# Side-chain preferences at a nanobody interface with an aspartyl protease

The target is an aspartyl protease, or possibly one domain of it. The site comprises strand surfaces and neighbouring loop and helical residues. All structures and binding outcomes here are model predictions, not experimental measurements.

Target sequence: MGTFYIEIGLGDEQGSNWRTLDALVDTGASTTSLPASVLQELGVRPLSTERFRFAQGEVRELPVGYTWIRFAGKEVITQVIFNAEGTSPLLGALALEAAYMAVDPVGQRLIPVEGFLM

Starting nanobody: DVQLVESGGGLVHPGGSLRLSCAASGRTSSIIIMGWFRQAPGKDREFVAAIIWVIGSTYYADSVQGRFTISRDNDKNSVYLQMNSLKPEDTAVYYCAAKSNTIRDLGAEEFAYWGRGTQVTVSS

Backbone model:
């Protein structure tokens, strides 16, 4: 009801080589989450391992790195979780905020923050 | 807040080298990208080089590509600009700058923190 898919670009750490993915826009998630294999193919390096609590209470340690994400005409460097294969790519709140984008839940689209602050 | 202090400027002959340093202090954990700009008399401030703090990716203006190298020292919260094969047109005040936003745009308006500048003069 407040979530929808958009096409994003996933870049390498230089922002030179890109993959296209469909990602679920999920403002309930802080950090963008992507399949580990696509990140690894682009040479994105895990810089740390962080603990994440899932809805059923399970805690998992997952690798975390930084790379470029392209969406809504913007390119931003953001933290990314190396997630399990078969999980849907998620575009998280931190990436949206970095790009000054908000969700229009009625129109199910991204809009500039200035359009909502008024 | 973040404070930036440049050093290493001076007078050098064409073809020479200089190494600029910029030390950051204060709330340095908010820094995402650091870089260098320069301003020659009567001209707008122009981008020179930038480095993404966490991953070390570097970017250069076309006019300095291959001659200048930006690097970082995370332990000292510092960035450096190694300037080789200097030309008279490199003469300018060089400013260290930092931004806490993650947008790729490296225009001067995206940088929130600025040093006072250090003069580089390339002259016979």
């Amino acid at each position: 009801m407040g979530t929808f898919y958009i096409e994003i670009g996933l870049g390498d750490e230089q922002g030179s080589n890109w993959r296209t993915l469909d990602a679920l826009v999920d403002t309930g998630a802080s950090t963008t989450s992507l399949p580990a294999s696509v990140l690894q193919e682009l040479g994105v390096r895990p810089l740390s391992t962080e603990r994440f609590r899932f809805a059923q209470g399970e805690v998992r340690e997952l690798p975390v790195g930084y790379t470029w994400i392209r969406f809504a005409g913007k390119e931003v460097i953001t933290q990314v979780i190396f997630n399990a294969e078969g999980t849907s790519p998620l575009l998280g709140a931190l990436a949206l905020e970095a790009a000054y984008m908000a969700v229009d839940p009625v129109g199910q689209r991204l809009i500039p923050v200035e359009g909502f602050l008024m | 807040d973040v404070q930036l202090v440049e050093s290493g400027g001076g007078l050098v002959h064409p073809g020479g080298s200089l190494r600029l340093s910029c030390a950051a202090s204060g709330r340095t954990s908010s820094i995402i990208i650091m870089g260098w700009f320069r301003q020659a008399p009567g001209k707008d401030r122009e981008f020179v080089a930038a480095i993404i703090w966490v991953i070390g990716s570097t970017y250069y203006a076309d006019s300095v590509q291959g001659r200048f190298t930006i690097s970082r020292d995370n332990d000292k919260n510092s960035v450096y600009l190694q300037m080789n094969s200097l030309k008279p047109e490199d003469t300018a005040v060089y400013y260290c700058a930092a931004k806490s936003n993650t947008i790729r745009d490296l225009g001067a308006e995206e940088f929130a923190y600025w040093g006072r500048g250090t003069q580089v003069t390339v002259s016979s």

Numbering is sequential along each chain, not by an antibody scheme. Each design makes substitutions in the nanobody and is compared with the parent, the best design so far. Initially, CDR2 meets the target's Glu13, Gln14, Arg45, Tyr66 and Trp68, while CDR3 meets its Gly15, Trp68, Glu75, Ile77 and Tyr100.

## The surfaces around target Tyr100 and Tyr66

Grafting Asn101 to Arg and Ile103 to Leu onto the starting CDR3 improves its predicted grip. Asn101 only grazes the target's Tyr100, whereas the longer arginine packs against it and forms a hydrogen bond. Leu103 keeps the isoleucine's contact with Tyr100 and also reaches the target's Lys74. Either gain could contribute, and both substitutions are carried forward.

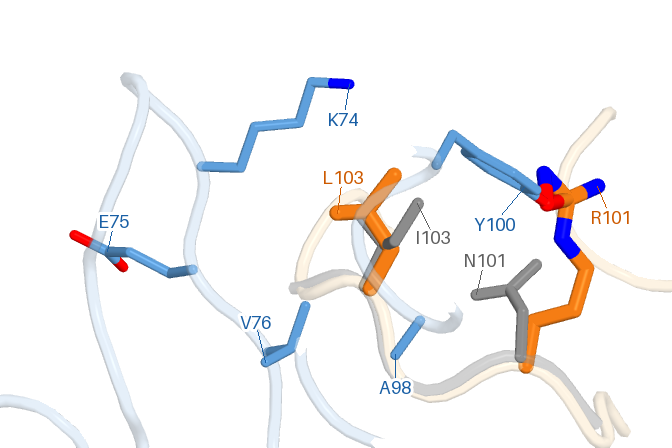
Ile103 to Leu and Asn101 to Arg, with old side chains gray, new ones orange, and target residues including Lys74 and Tyr100 blue. In every panel, a dashed line is a polar contact in that particular model; a bond that most other predictions lack is treated as absent in the text.

With Val54 to Ile in CDR2 and Thr102 to Ser in CDR3, the modelled interaction gains strength over the parent. The larger Ile54 extends valine's packing on the target's Tyr66 to Leu47. Ser102 preserves threonine's packing and hydrogen bonding with the target's Ile77, so the added hydrophobic contact is the likelier, though unproven, cause. Both substitutions enter the parent.

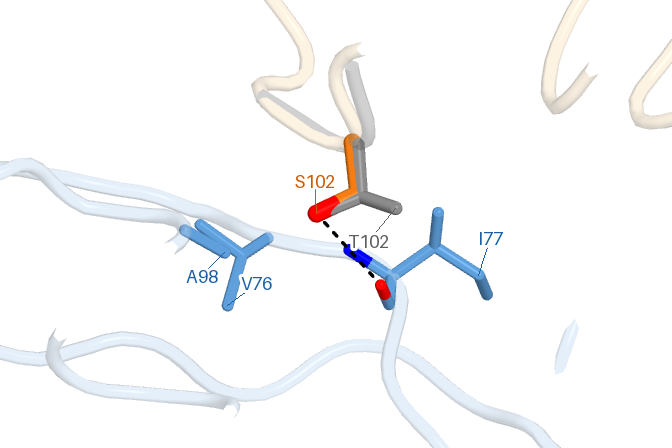
Thr102 to Ser beside target Val76, Ile77 and Ala98.

## Contacts with the target's Glu13 loop and Glu75 strand

By the model's reckoning, Ser57 to Tyr with Leu103 to Ile gives a far weaker binder, which cannot be placed confidently. In the parent, Ser57 hydrogen-bonds to the backbone of target Glu13, and Leu103 rests on target Lys74, Val76 and Tyr100. Since the starting design accommodates Ile103, suspicion falls more on the bulky tyrosine.

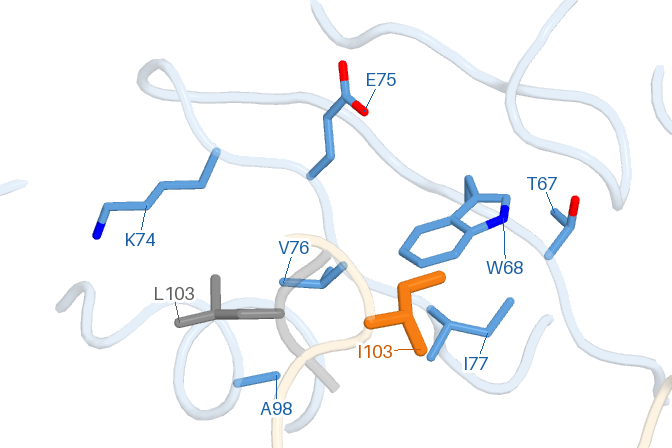
Leu103 to Ile, overlaid on the parent's pose, near target Lys74, Val76 and Ile77.

Introducing Ile54 to Leu and Arg104 to Lys loosens the predicted grip. Leu54 keeps the target's Tyr66 but loses Leu47. Lys104 retains the salt bridge to target Glu75 and the packing on Trp68, but gives up arginine's hydrogen bond to the Gln14 backbone and its packing on Gly15. Positive charge alone may not replace the broad guanidinium group.

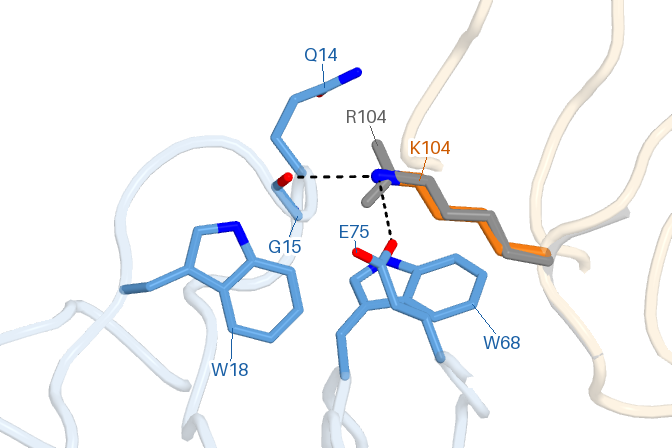
Arg104 to Lys among target Gln14, Gly15, Trp68 and Glu75.

The computed interaction loses much of its strength with Ile55 to His and Arg104 to Tyr, and no reliable pose emerges. The parent's Ile55 packs on target Glu13 and Tyr66, a role that polar histidine may fill poorly. Tyrosine, meanwhile, lacks the charge to pair with target Glu75.

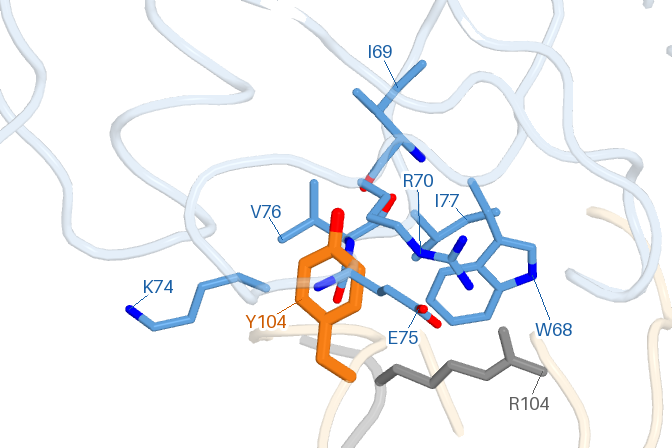
Arg104 to Tyr, overlaid on the parent's pose, near target Trp68 and Glu75.

Ser57 to Leu with Leu103 to Lys is predicted to bind far more weakly, leaving the placement uncertain. Leucine has no hydroxyl for the target's Glu13 backbone, and lysine would bring positive charge to a largely nonpolar contact beside target Lys74. Either could be responsible.

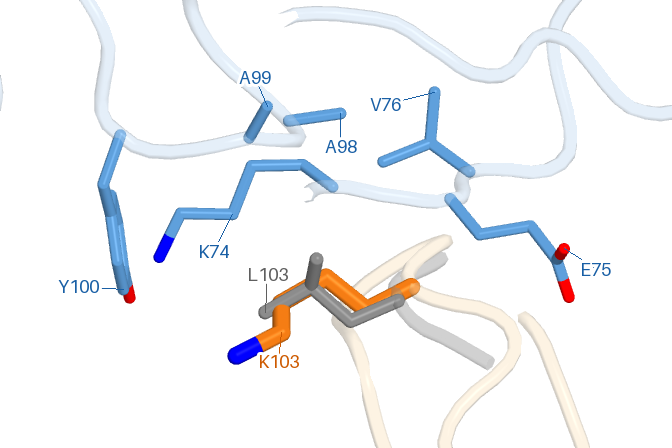
Leu103 to Lys near target Lys74, Val76 and Tyr100.

## The faces of target Trp68 and Tyr66

Placing Ile54 to Leu and Tyr59 to Ala in CDR2 loosens the modelled grip. Leu54 again misses the target's Leu47. Tyr59 packs against and hydrogen-bonds with both target Trp68 and Gln14, the latter through its backbone, whereas the small alanine makes no lasting contact.

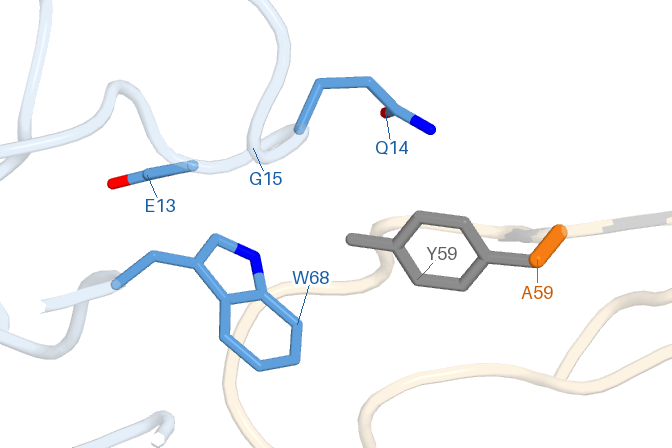
Tyr59 to Ala beside target Gln14 and Trp68.

With Leu103 to Ile and Arg104 to Asn, the predicted interaction falls far below the parent's, and the model finds no convincing pose. Short, neutral asparagine cannot form the salt bridge to target Glu75 and is unlikely to span Gly15 and Trp68. The return to isoleucine may add to the loss.

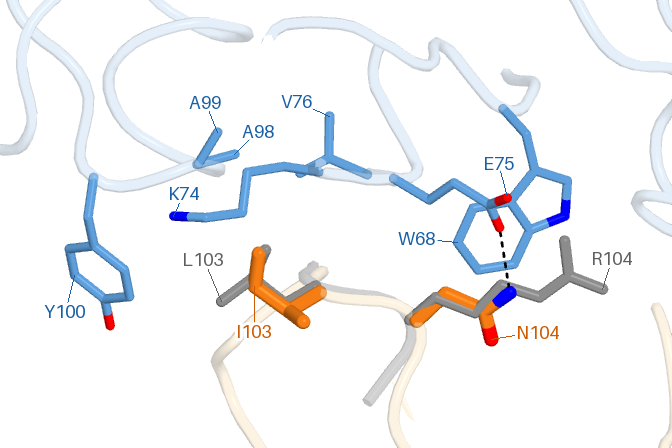
Arg104 to Asn and Leu103 to Ile near target Trp68, Glu75 and Tyr100.

The model rates Ile54 to Phe with Arg101 to Ile a weaker binder. Despite its size, Phe54 packs only on the target's Tyr66, suggesting that shape governs access to Leu47. Ile101 still packs on target Tyr100 but cannot hydrogen-bond to it.

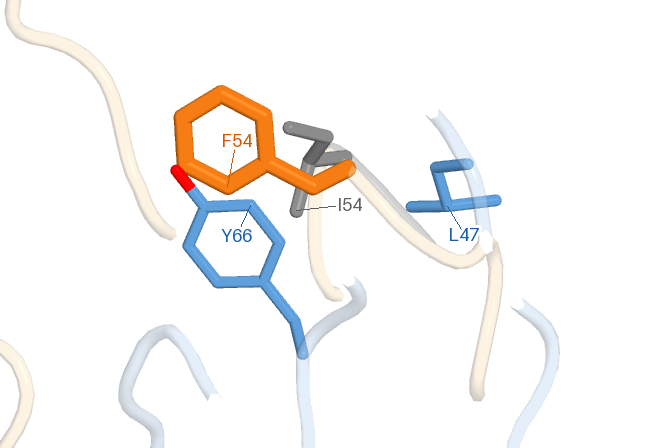
Ile54 to Phe beside target Leu47 and Tyr66.

## The target's Ile77 backbone and its surroundings

Adding Arg101 to Tyr and Ser102 to Ala loosens the predicted grip. Tyr101 packs on target Tyr100 without reproducing arginine's hydrogen bond. Ala102 keeps its packing and main-chain pairing with target Ile77, but lacks the hydroxyl that also bonds to that backbone. These polar contacts appear to add something beyond packing.

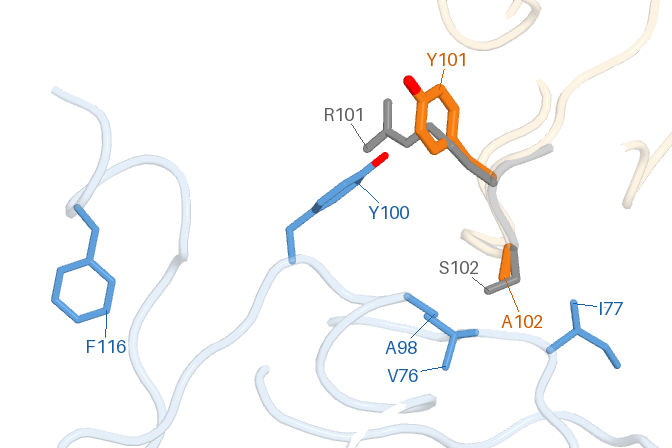
Ser102 to Ala and Arg101 to Tyr near target Ile77 and Tyr100.

The interaction computed for Tyr59 to Met with Leu103 to Met loses strength against the parent. Flexible Met59 keeps none of tyrosine's steady contacts, and the neighbouring binder Thr58 loses its backbone hydrogen bond to target Gln14. Met103 stays on target Val76 and Tyr100 but trades Lys74 for Ala99. The losses in CDR2 seem the more consequential.

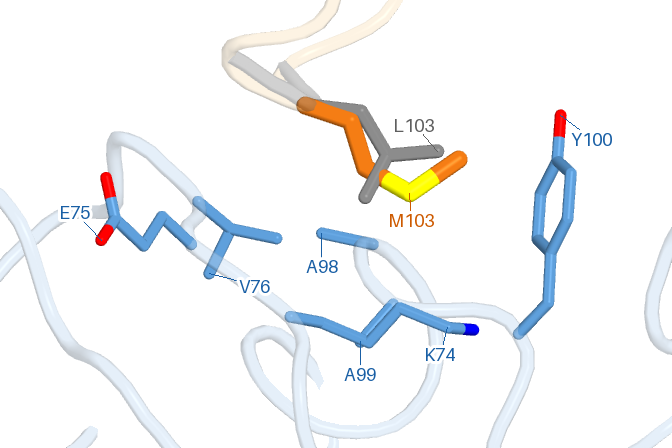
Leu103 to Met among target Lys74, Val76, Ala99 and Tyr100.

By the model's estimate, Tyr59 to Ala with Arg104 to Gln binds far more weakly and has no dependable pose. Both original side chains pack on target Trp68 and bond to the Gln14 backbone, so support there is probably withdrawn from both loops at once. Glutamine also forfeits the charge facing target Glu75.

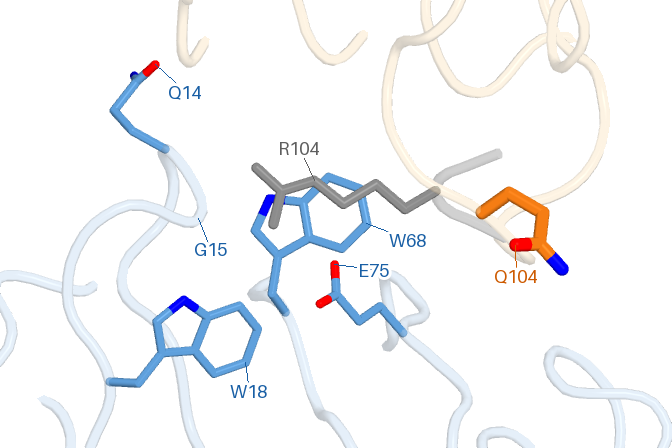
Arg104 to Gln near target Gln14, Trp68 and Glu75.

Grafting Ser57 to Arg and Ser102 to Ala onto the parent greatly loosens its predicted grip. Arg57 exchanges serine's hydrogen bond for packing and a salt bridge with target Glu13, but lies near the like charge of target Arg45. Binder Tyr59 stops packing on target Trp68, and Ala102 again lacks the hydroxyl bond to target Ile77. The new salt bridge apparently cannot offset these costs.

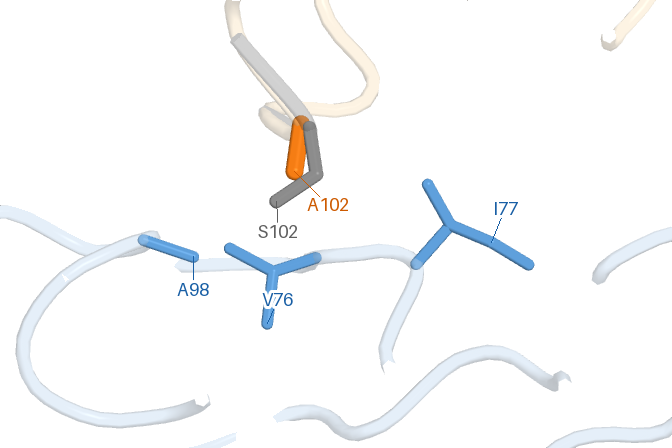
Ser102 to Ala beside target Val76, Ile77 and Ala98.

## Packing across target Trp68, Val76 and Ile77

With Tyr59 to Val and Leu103 to Val, the modelled interaction is far weaker than the parent's. Val59 holds no stable contact, and binder Thr58 again loses its bond to target Gln14. Val103 only brushes target Trp68, Glu75, Val76 and Ala98, suggesting it is too short to replace leucine's packing.

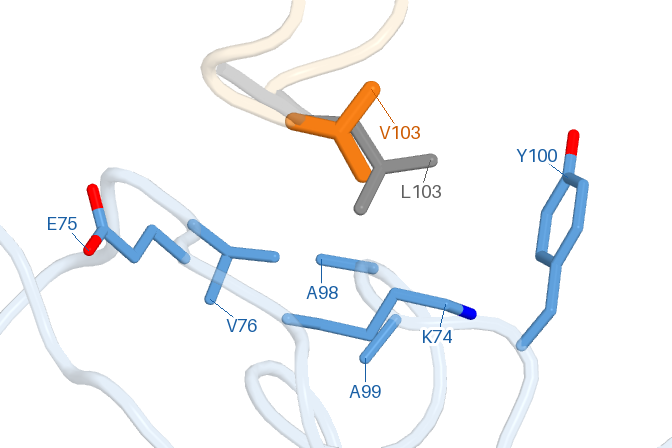
Leu103 to Val near target Lys74, Val76, Ala98 and Tyr100.

The model judges Leu103 to Tyr with Arg104 to Ile a much weaker binder and cannot settle on a pose. Tyrosine may crowd the space beside target Val76, while isoleucine offers neither charge for Glu75 nor side-chain hydrogen bonds for the Gln14 and Gly15 backbone.

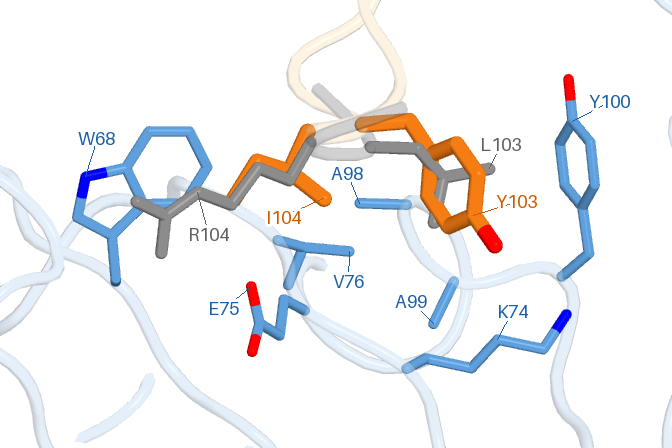
Leu103 to Tyr and Arg104 to Ile near target Trp68, Glu75, Val76 and Tyr100.

Introducing Ile32 to Trp in CDR1 with Arg104 to Leu sharply loosens the predicted grip. Ile32 scarcely reaches target Ile77, whereas tryptophan packs on Ile77 and Tyr66, and binder Ile55 also gains contact with Ile77. Leu104 keeps its packing on target Trp68 and Glu75 and its main-chain bond, but loses the salt bridge and the contacts with Gln14 and Gly15. Binder Tyr59 also stops packing on Gln14. Extra hydrophobic contact seems insufficient to replace the arginine's network.

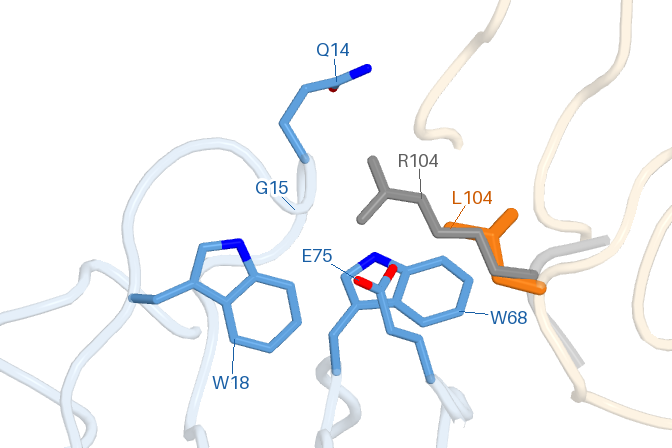
Arg104 to Leu among target Gln14, Gly15, Trp68 and Glu75.

## What the target asks of a binder

The best design carries Val54 to Ile, Asn101 to Arg, Thr102 to Ser and Ile103 to Leu. Its interface is modelled with confidence, and it is predicted to bind far better than the starting nanobody.

Final sequence: DVQLVESGGGLVHPGGSLRLSCAASGRTSSIIIMGWFRQAPGKDREFVAAIIWIIGSTYYADSVQGRFTISRDNDKNSVYLQMNSLKPEDTAVYYCAAKSRSLRDLGAEEFAYWGRGTQVTVSS

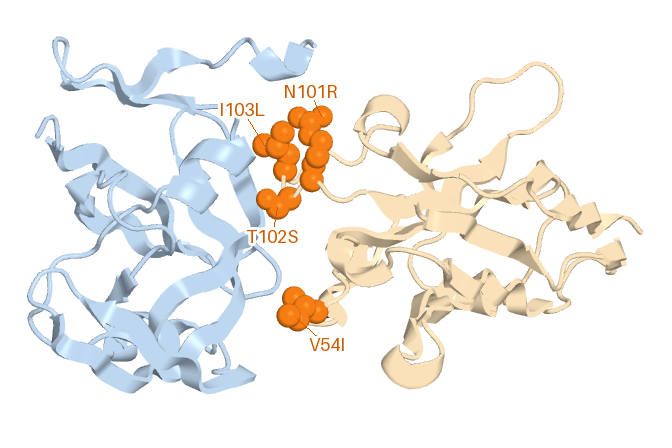
The final complex, with the target pale blue, the binder pale orange and the substituted side chains as orange spheres.

Because substitutions come in pairs, the preference at any one position is an inference. In CDR3, the predictions favor Arg104, which links the target's Glu75, Trp68 and Gln14–Gly15 backbone. They also favor leucine at 103 against target Lys74, Val76 and Tyr100, a small hydroxyl side chain at 102 for the Ile77 backbone, and arginine at 101 to pack and hydrogen-bond with Tyr100.

In CDR2, they favor Tyr59 against target Gln14 and Trp68, a small serine at 57 for the Glu13 backbone, and isoleucine at 54 to span Leu47 and Tyr66. Binder Ile52, Ile55 and Thr58 supply supporting contacts.

The predictions argue against replacing Arg104, even with lysine, removing the ring at 59, or enlarging 57, especially with a positive charge near target Arg45. They also discourage short, charged or aromatic side chains at 103, and added packing that comes at the expense of existing polar contacts.